# Fitting a nanobody to ribosomal protein S15a

The target, 40S ribosomal protein S15a from *Phaeomonas parva*, poses a problem of mixed chemistry. Aromatic and aliphatic side chains lie among lysines, aspartates and exposed backbone, so a binder has to cover nonpolar surface without stranding the polar groups beside it. All structures and binding outcomes here are computational estimates, and none has been measured.

Target sequence: MVRMSTLADALKTISNAEKRGKRQVVVRPCSKVIIKFLQYMQKNGYIGEFTVVDDHRAGKIVVELTGRINKCGIISPRFDASVADMEKWTNSLLPSRQFGHVMLTTTFGIMDHHEARRRKTGGKIIGFFY

Starting nanobody: QVQLQESGGGLVQAGGSLRLSCAASGRTSSLLWMGWFRQAPGKEREFVTAIVLSAGLTNYADSVKGRFTISRDNAKNTAYLQMNSLKPEDTAVYYCAGQSLDGSGEGGLEIYWGQGTQVTVSS

Predicted structure:
Amino acid sequence: MVRMSTLADALKTISNAEKRGKRQVVVRPCSKVIIKFLQYMQKNGYIGEFTVVDDHRAGKIVVELTGRINKCGIISPRFDASVADMEKWTNSLLPSRQFGHVMLTTTFGIMDHHEARRRKTGGKIIGFFY
Amino acid sequence: QVQLQESGGGLVQAGGSLRLSCAASGRTSSLLWMGWFRQAPGKEREFVTAIVLSAGLTNYADSVKGRFTISRDNAKNTAYLQMNSLKPEDTAVYYCAGQSLDGSGEGGLEIYWGQGTQVTVSS
Repeated sequence: MVRMSTLADALKTISNAEKRGKRQVVVRPCSKVIIKFLQYMQKNGYIGEFTVVDDHRAGKIVVELTGRINKCGIISPRFDASVADMEKWTNSLLPSRQFGHVMLTTTFGIMDHHEARRRKTGGKIIGFFY
Repeated sequence: QVQLQESGGGLVQAGGSLRLSCAASGRTSSLLWMGWFRQAPGKEREFVTAIVLSAGLTNYADSVKGRFTISRDNAKNTAYLQMNSLKPEDTAVYYCAGQSLDGSGEGGLEIYWGQGTQVTVSS
């Protein structure tokens, strides 16, 4: 049995719900990586509010959808991305320089490529949304 | 939606070289990267190398850095793995792989696999 990343499952669920025109979706389980992705999506206007719900298991998250997500997903394996290569990564994953977000794990934590550029740090590519 | 056809492989003495090829067909325009994984008997499949097709960005497992080189020919939708200075520990089934970003609703993770090709390095 092949086990999928829980982040991949969450983004698949969100993407499917967005395509169907749903206004709300539930994702499971709750995890730090998933919450951080959602925080960046919310902060940048791609989703509405989300609420973490204690279901006495691994948790679930109720996400309000606004129809603003064009695409989101993970990149596997997690490629190393230096500061010098960041522009090439954004050009490969995003539709334009001004639009979308590449998410990374760095020594400073999980952040998007805009924050990584400000901190002058590289990291490992997690995924993207736009 | 994407098919990966592998070629190359075989038996070679330690210190020798081999070149693997992987040709992609189908909906190849959405492929982000192509690369290779390998699986030795009794071990888990492990990452070897990959190349981001549009940008030429590469990643290599530490165990193959300096000995293996990945390249691509986008006109032929083909990736190549040049394996030099082969060691007996490189013996494995090598699987071509690639990720398509055209998997909307799939979390962006649609990994395609080739059939695998045996590489055997004798001492």

Numbering is sequential along each chain and follows no antibody scheme. At the outset, binder W33, F47, A50, V52 and N59 gather around the target loop carrying P77 and F79. CDR2 also reaches the target helix bearing W89, while CDR3 meets strand residues K71, I74 and F128. Every mutation is in the binder, and each mutant is made from and compared with the working design, the best so far.

## The target's helix and neighbouring strands

The L57G mutant is predicted to bind far worse than the starting design. In CDR2, L57 lies against target D85, K88 and W89, whereas glycine keeps no lasting contact. Leucine probably earns its place by covering the tryptophan ring and the hydrocarbon portion of the lysine.

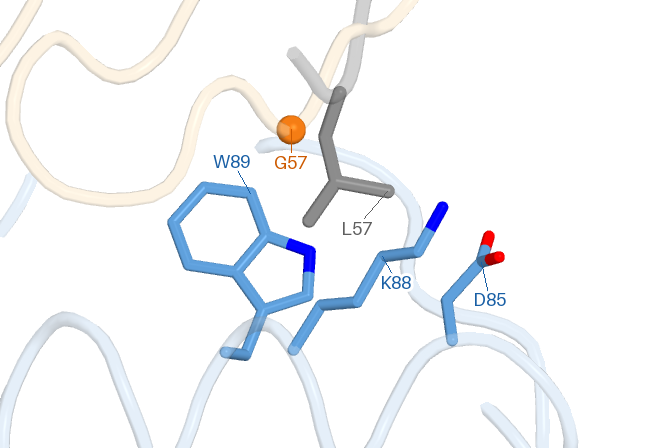
L57G beside target D85, K88 and W89, with the old side chain gray, the new one orange and target residues blue. Dashes in these pictures mark polar contacts in a single prediction; some don't hold up in repeat predictions, and the text doesn't count them.

Predicted binding under N59D is preserved. Like the asparagine, this CDR2 aspartate rests on target F79 and hydrogen-bonds to the backbone of D80. It also brings a negative charge near D80, apparently at little cost. The working design keeps N59.

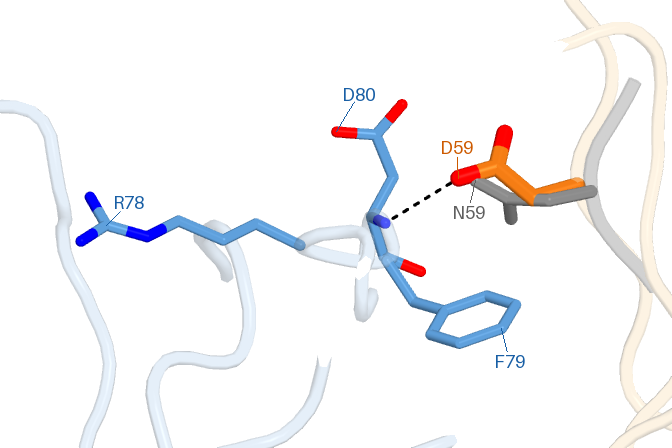
N59D with target R78, F79 and D80.

With L57D/L101E introduced, computed affinity falls steeply, and the model cannot place the binder reliably. Acids replace both the leucine on the target helix and CDR3's L101, which touches target F128 and bonds through its backbone to K71. Charge is a poor substitute for nonpolar packing, though the pair does not reveal each mutation's share.

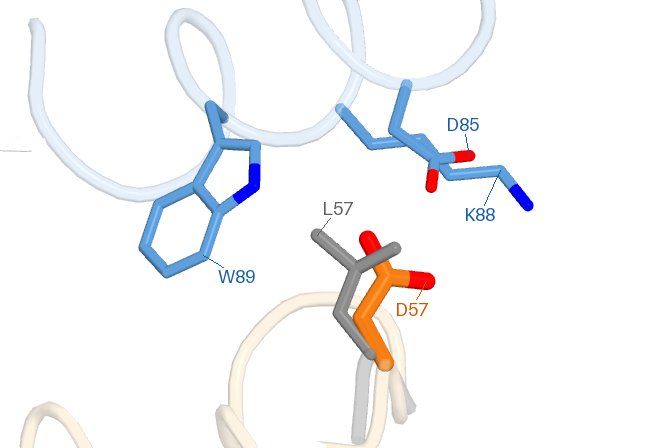
L57D near target D85, K88 and W89, with the mutant laid onto the earlier design's pose.

L109P is predicted to stabilize binding. The CDR3 leucine touched target I74; proline sits against G73 and F128 instead, and framework F47 gains contact with target F79. Proline may suit this strand surface while also restraining the loop. This mutant becomes the working design.

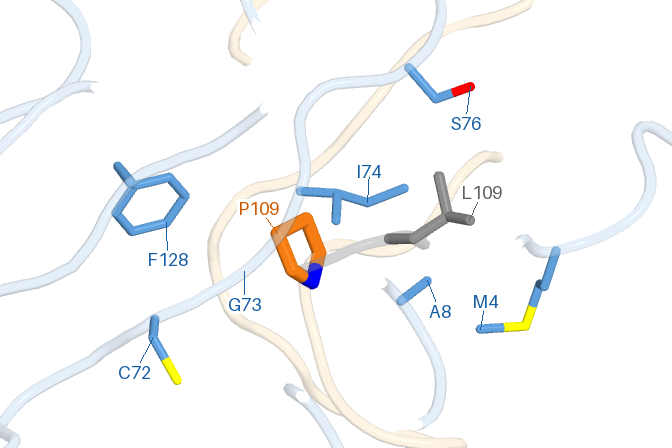
L109P among target M4, A8, G73, I74, S76 and F128.

## The CDR3 rim

In modelled binding, the E106D mutant is essentially unchanged. The glutamate only grazes target K12, and the shorter aspartate grazes K12 and N16. Neither acid seems engaged enough for its length to matter, and E106 stays.

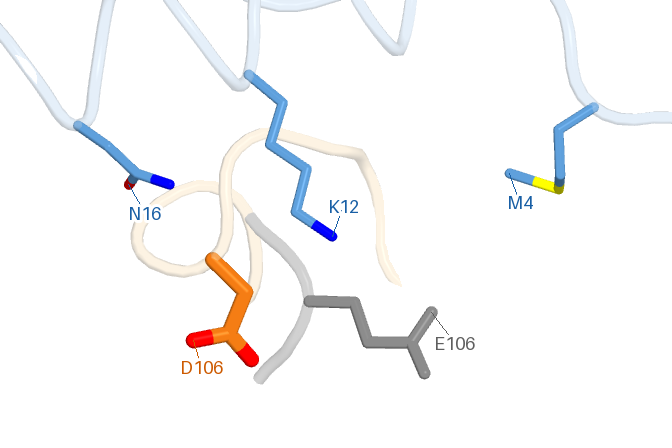
E106D near target M4, K12 and N16.

D102E likewise comes out as inconsequential in the prediction. Either acid only brushes target K71, so the extra methylene buys no firm pairing with the lysine. D102 is retained.

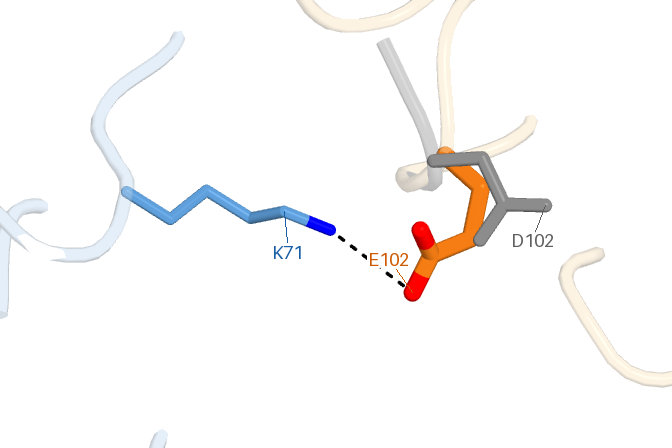
D102E beside target K71.

## Around the W89 helix and F79 loop

Against the working design, L57T is computed to bind far worse. No dependable pose emerges to replace the leucine's packing on target D85, K88 and W89. Threonine is shorter, branches close to the backbone and carries a hydroxyl, so it probably cannot supply the same nonpolar cover.

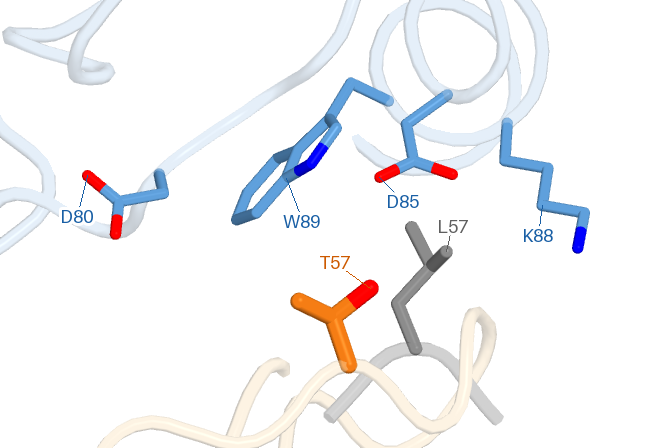
L57T with target D80, D85, K88 and W89.

Under L32M, binding is expected to be preserved. Methionine at this CDR1 position meets target I75 and L93 just as leucine does. One flexible nonpolar side chain appears to stand in for the other, and the working design keeps L32.

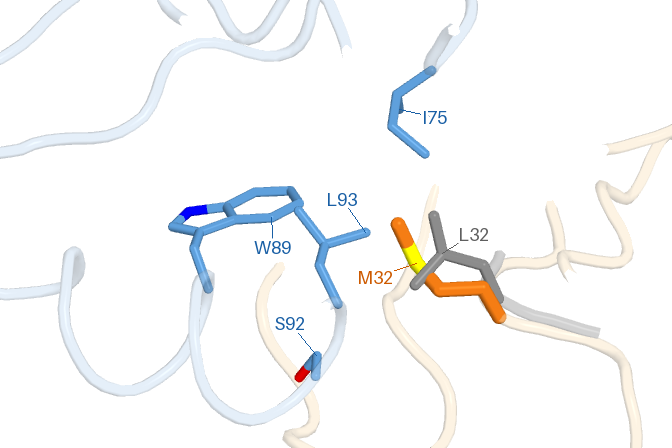
L32M with target I75, W89, S92 and L93.

With E106L, back on the CDR3 rim, predicted affinity holds steady. Leucine skims target K12 and N16, much as the acids did, and binder P109 picks up target I74. Since even removing the charge makes little difference, position 106 looks peripheral. The mutation is not kept.

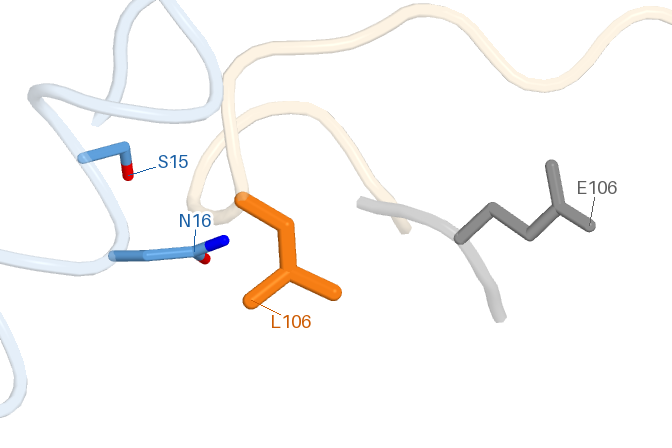
E106L near target S15 and N16, with the old binder laid onto the new pose.

W33F is strongly destabilizing in the calculation. In CDR1, W33 lies across target S76, P77 and F79 and hydrogen-bonds to the S76 backbone; with phenylalanine, the pose is uncertain. The smaller ring lacks the indole NH, so the loss plausibly reflects both reduced packing and a missing hydrogen-bond donor.

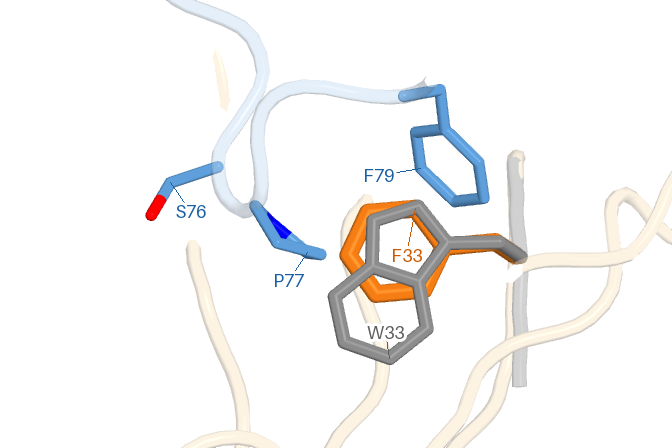
W33F against target S76, P77 and F79.

As modelled, the L57F mutant is impaired in binding. Phenylalanine still reaches target D85, K88 and W89, but its neighbours shift. Binder N59 trades its bond to the target's D80 backbone for one to R78, and V52 gains contact with target F79 as F47 loses it. I infer that position 57 needs leucine's shape as well as its hydrophobicity.

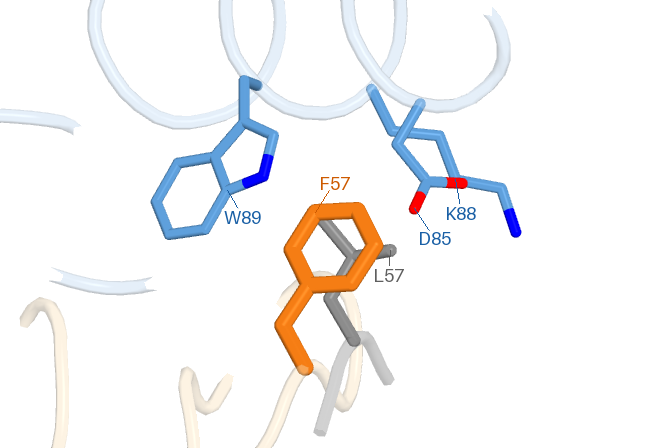
L57F beside target D85, K88 and W89.

The predicted verdict on A50V is severely detrimental. Both alanine and valine at this CDR2 position touch target F79, so the contacts alone do not explain it. Two extra methyl groups may crowd a space that the target ring needs.

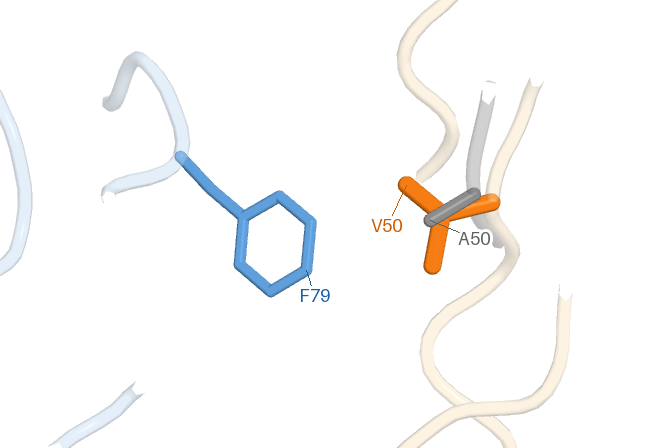
A50V against target F79.

The L57S/L101V mutant is also judged to bind far worse in the model, and has no trustworthy pose. Serine removes the nonpolar reach toward target W89, while valine shortens the residue that meets F128. The other changes at 57 suggest serine could be enough to cause this, leaving valine's effect unknown.

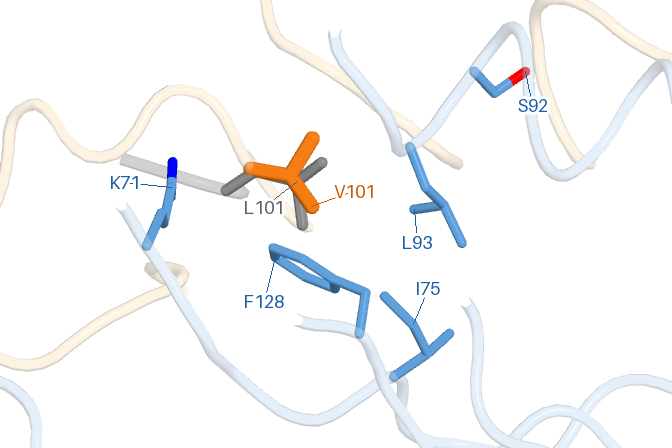
L101V with target K71, I75, S92, L93 and F128.

## The I75 patch and flanking CDR3 contacts

Computed binding under L32T/I111L is impaired. T32 gives up target I75 and hardly reaches L93, while CDR3 residue 111 moves from grazing target S76 to resting on V2. Binder Q99 and L101 lose hydrogen bonds to target I74 and K71, despite new packing of N59 on target D80 and L101 on I75. Weaker nonpolar cover at 32 is a plausible cause, but either mutation could contribute.

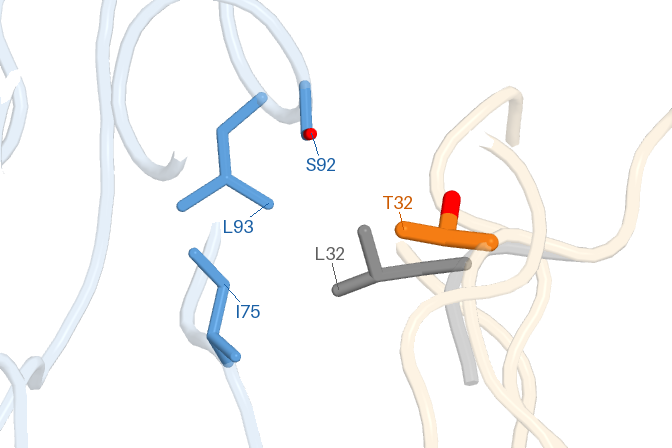
L32T near target I75, S92 and L93.

With L32F/G105E introduced, predicted affinity rises. F32 keeps target I75 and L93 and extends to W89 and S92. In CDR3, where glycine had no persistent contact, E105 lies against target K19 and forms a salt bridge. Broader aromatic packing and charge pairing both make chemical sense, but neither is tested alone. Both join L109P in the working design.

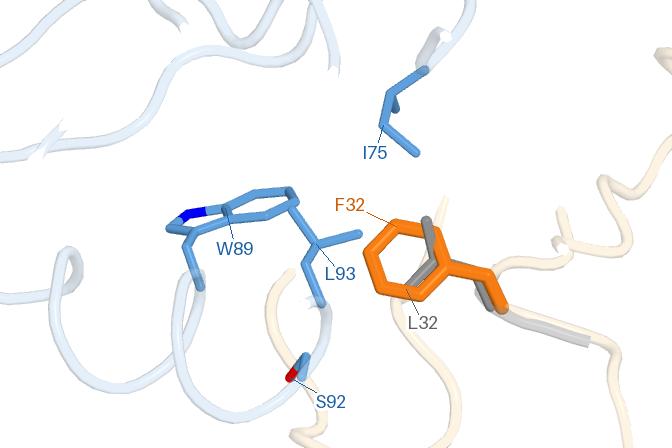
L32F with target I75, W89, S92 and L93.

Q99Y is predicted to destabilize binding sharply. In CDR3, Q99 hydrogen-bonds to the backbone of target I74 and S76; tyrosine keeps the I74 bond and packs on I75, but loses S76. Binder N59 also loses its bond to target D80, and contact with F79 passes from binder F47 to V52. The slim amide seems to fit this backbone in a way the bulky phenol cannot.

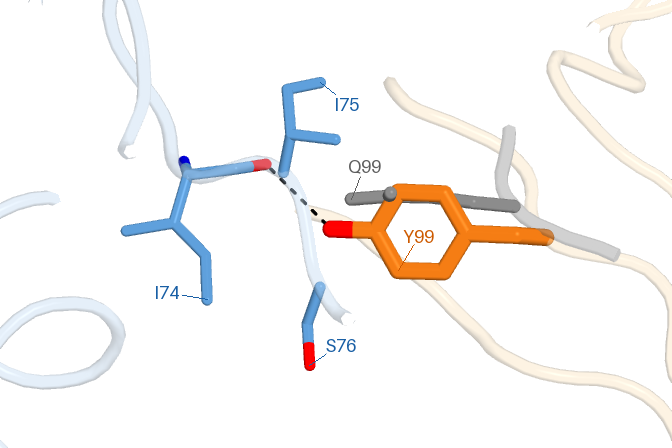
Q99Y along target I74, I75 and S76.

For modelled binding, the D102F/E110F mutant is a step down. Both CDR3 acids made only glancing contacts, whereas F102 lies on target K71 and F128, and F110 on M4, I74 and S76. Yet binder S54 and N59 lose their bonds to target S92 and D80, and F47 again yields target F79 to V52. One or both rings may gain local packing by unseating the rest of the interface.

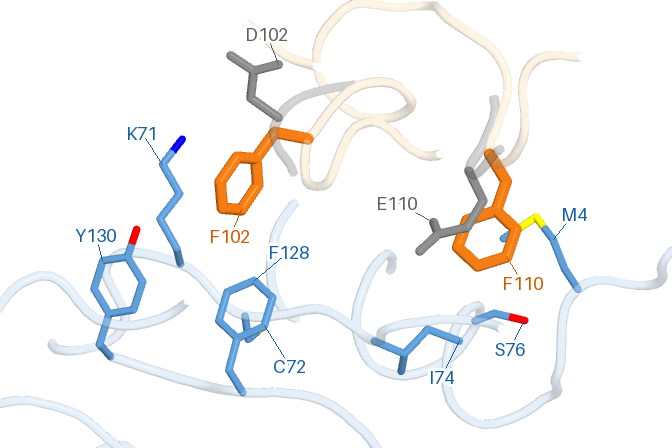
E110F and D102F near target M4, K71, I74, S76 and F128.

S54A/L101P comes out as detrimental to predicted binding. Alanine removes the CDR2 hydroxyl that bonds to target S92 and makes no regular contact. P101 keeps target F128 and adds I75, but also constrains the CDR3 backbone. The lost bond or the altered loop could be responsible, and neither mutation is kept.

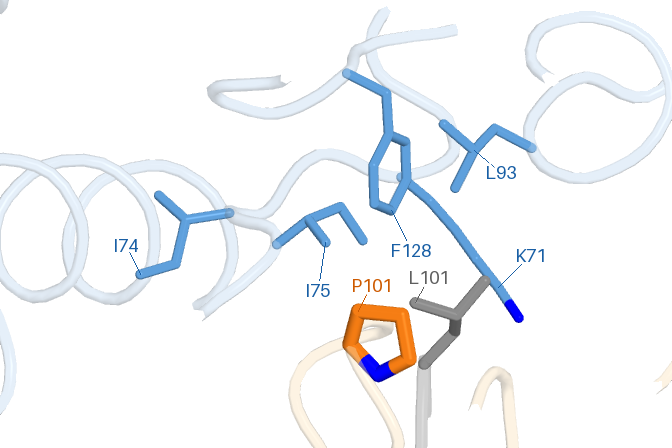
L101P with target K71, I74, I75, L93 and F128.

## What the site asks of a binder

The best design overall carries L32F/G105E/L109P. It has a confidently modelled interface and is predicted to bind far better than the starting nanobody.

Final sequence: QVQLQESGGGLVQAGGSLRLSCAASGRTSSLFWMGWFRQAPGKEREFVTAIVLSAGLTNYADSVKGRFTISRDNAKNTAYLQMNSLKPEDTAVYYCAGQSLDGSEEGGPEIYWGQGTQVTVSS

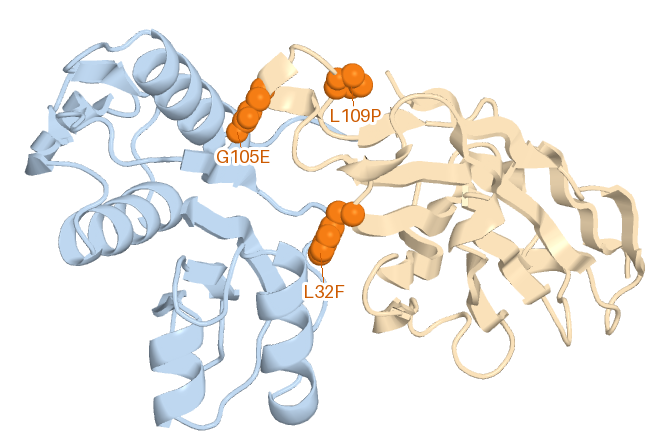
The final complex, with the target pale blue, the binder pale orange and side chains that differ from the start as orange spheres.

The predictions favor a closely fitted core: tryptophan at binder position 33 over the target's S76–F79 loop, a small alanine at 50 against F79, leucine at 57 on the W89 helix, and glutamine at 99 for the I74 and S76 backbone. They also favor proline at 109 and, as a pair, phenylalanine at 32 on the I75/L93 patch with glutamate at 105 opposite K19. Binder S54 and L101 are sensible to retain, though they were only changed alongside other residues.

Position 106 appears tolerant, and 59 and 102 accept conservative swaps. The predictions argue against small, polar or aromatic replacements at 57, a smaller ring at 33, extra bulk at 50 or 99, and new packing that comes at the expense of established hydrogen bonds.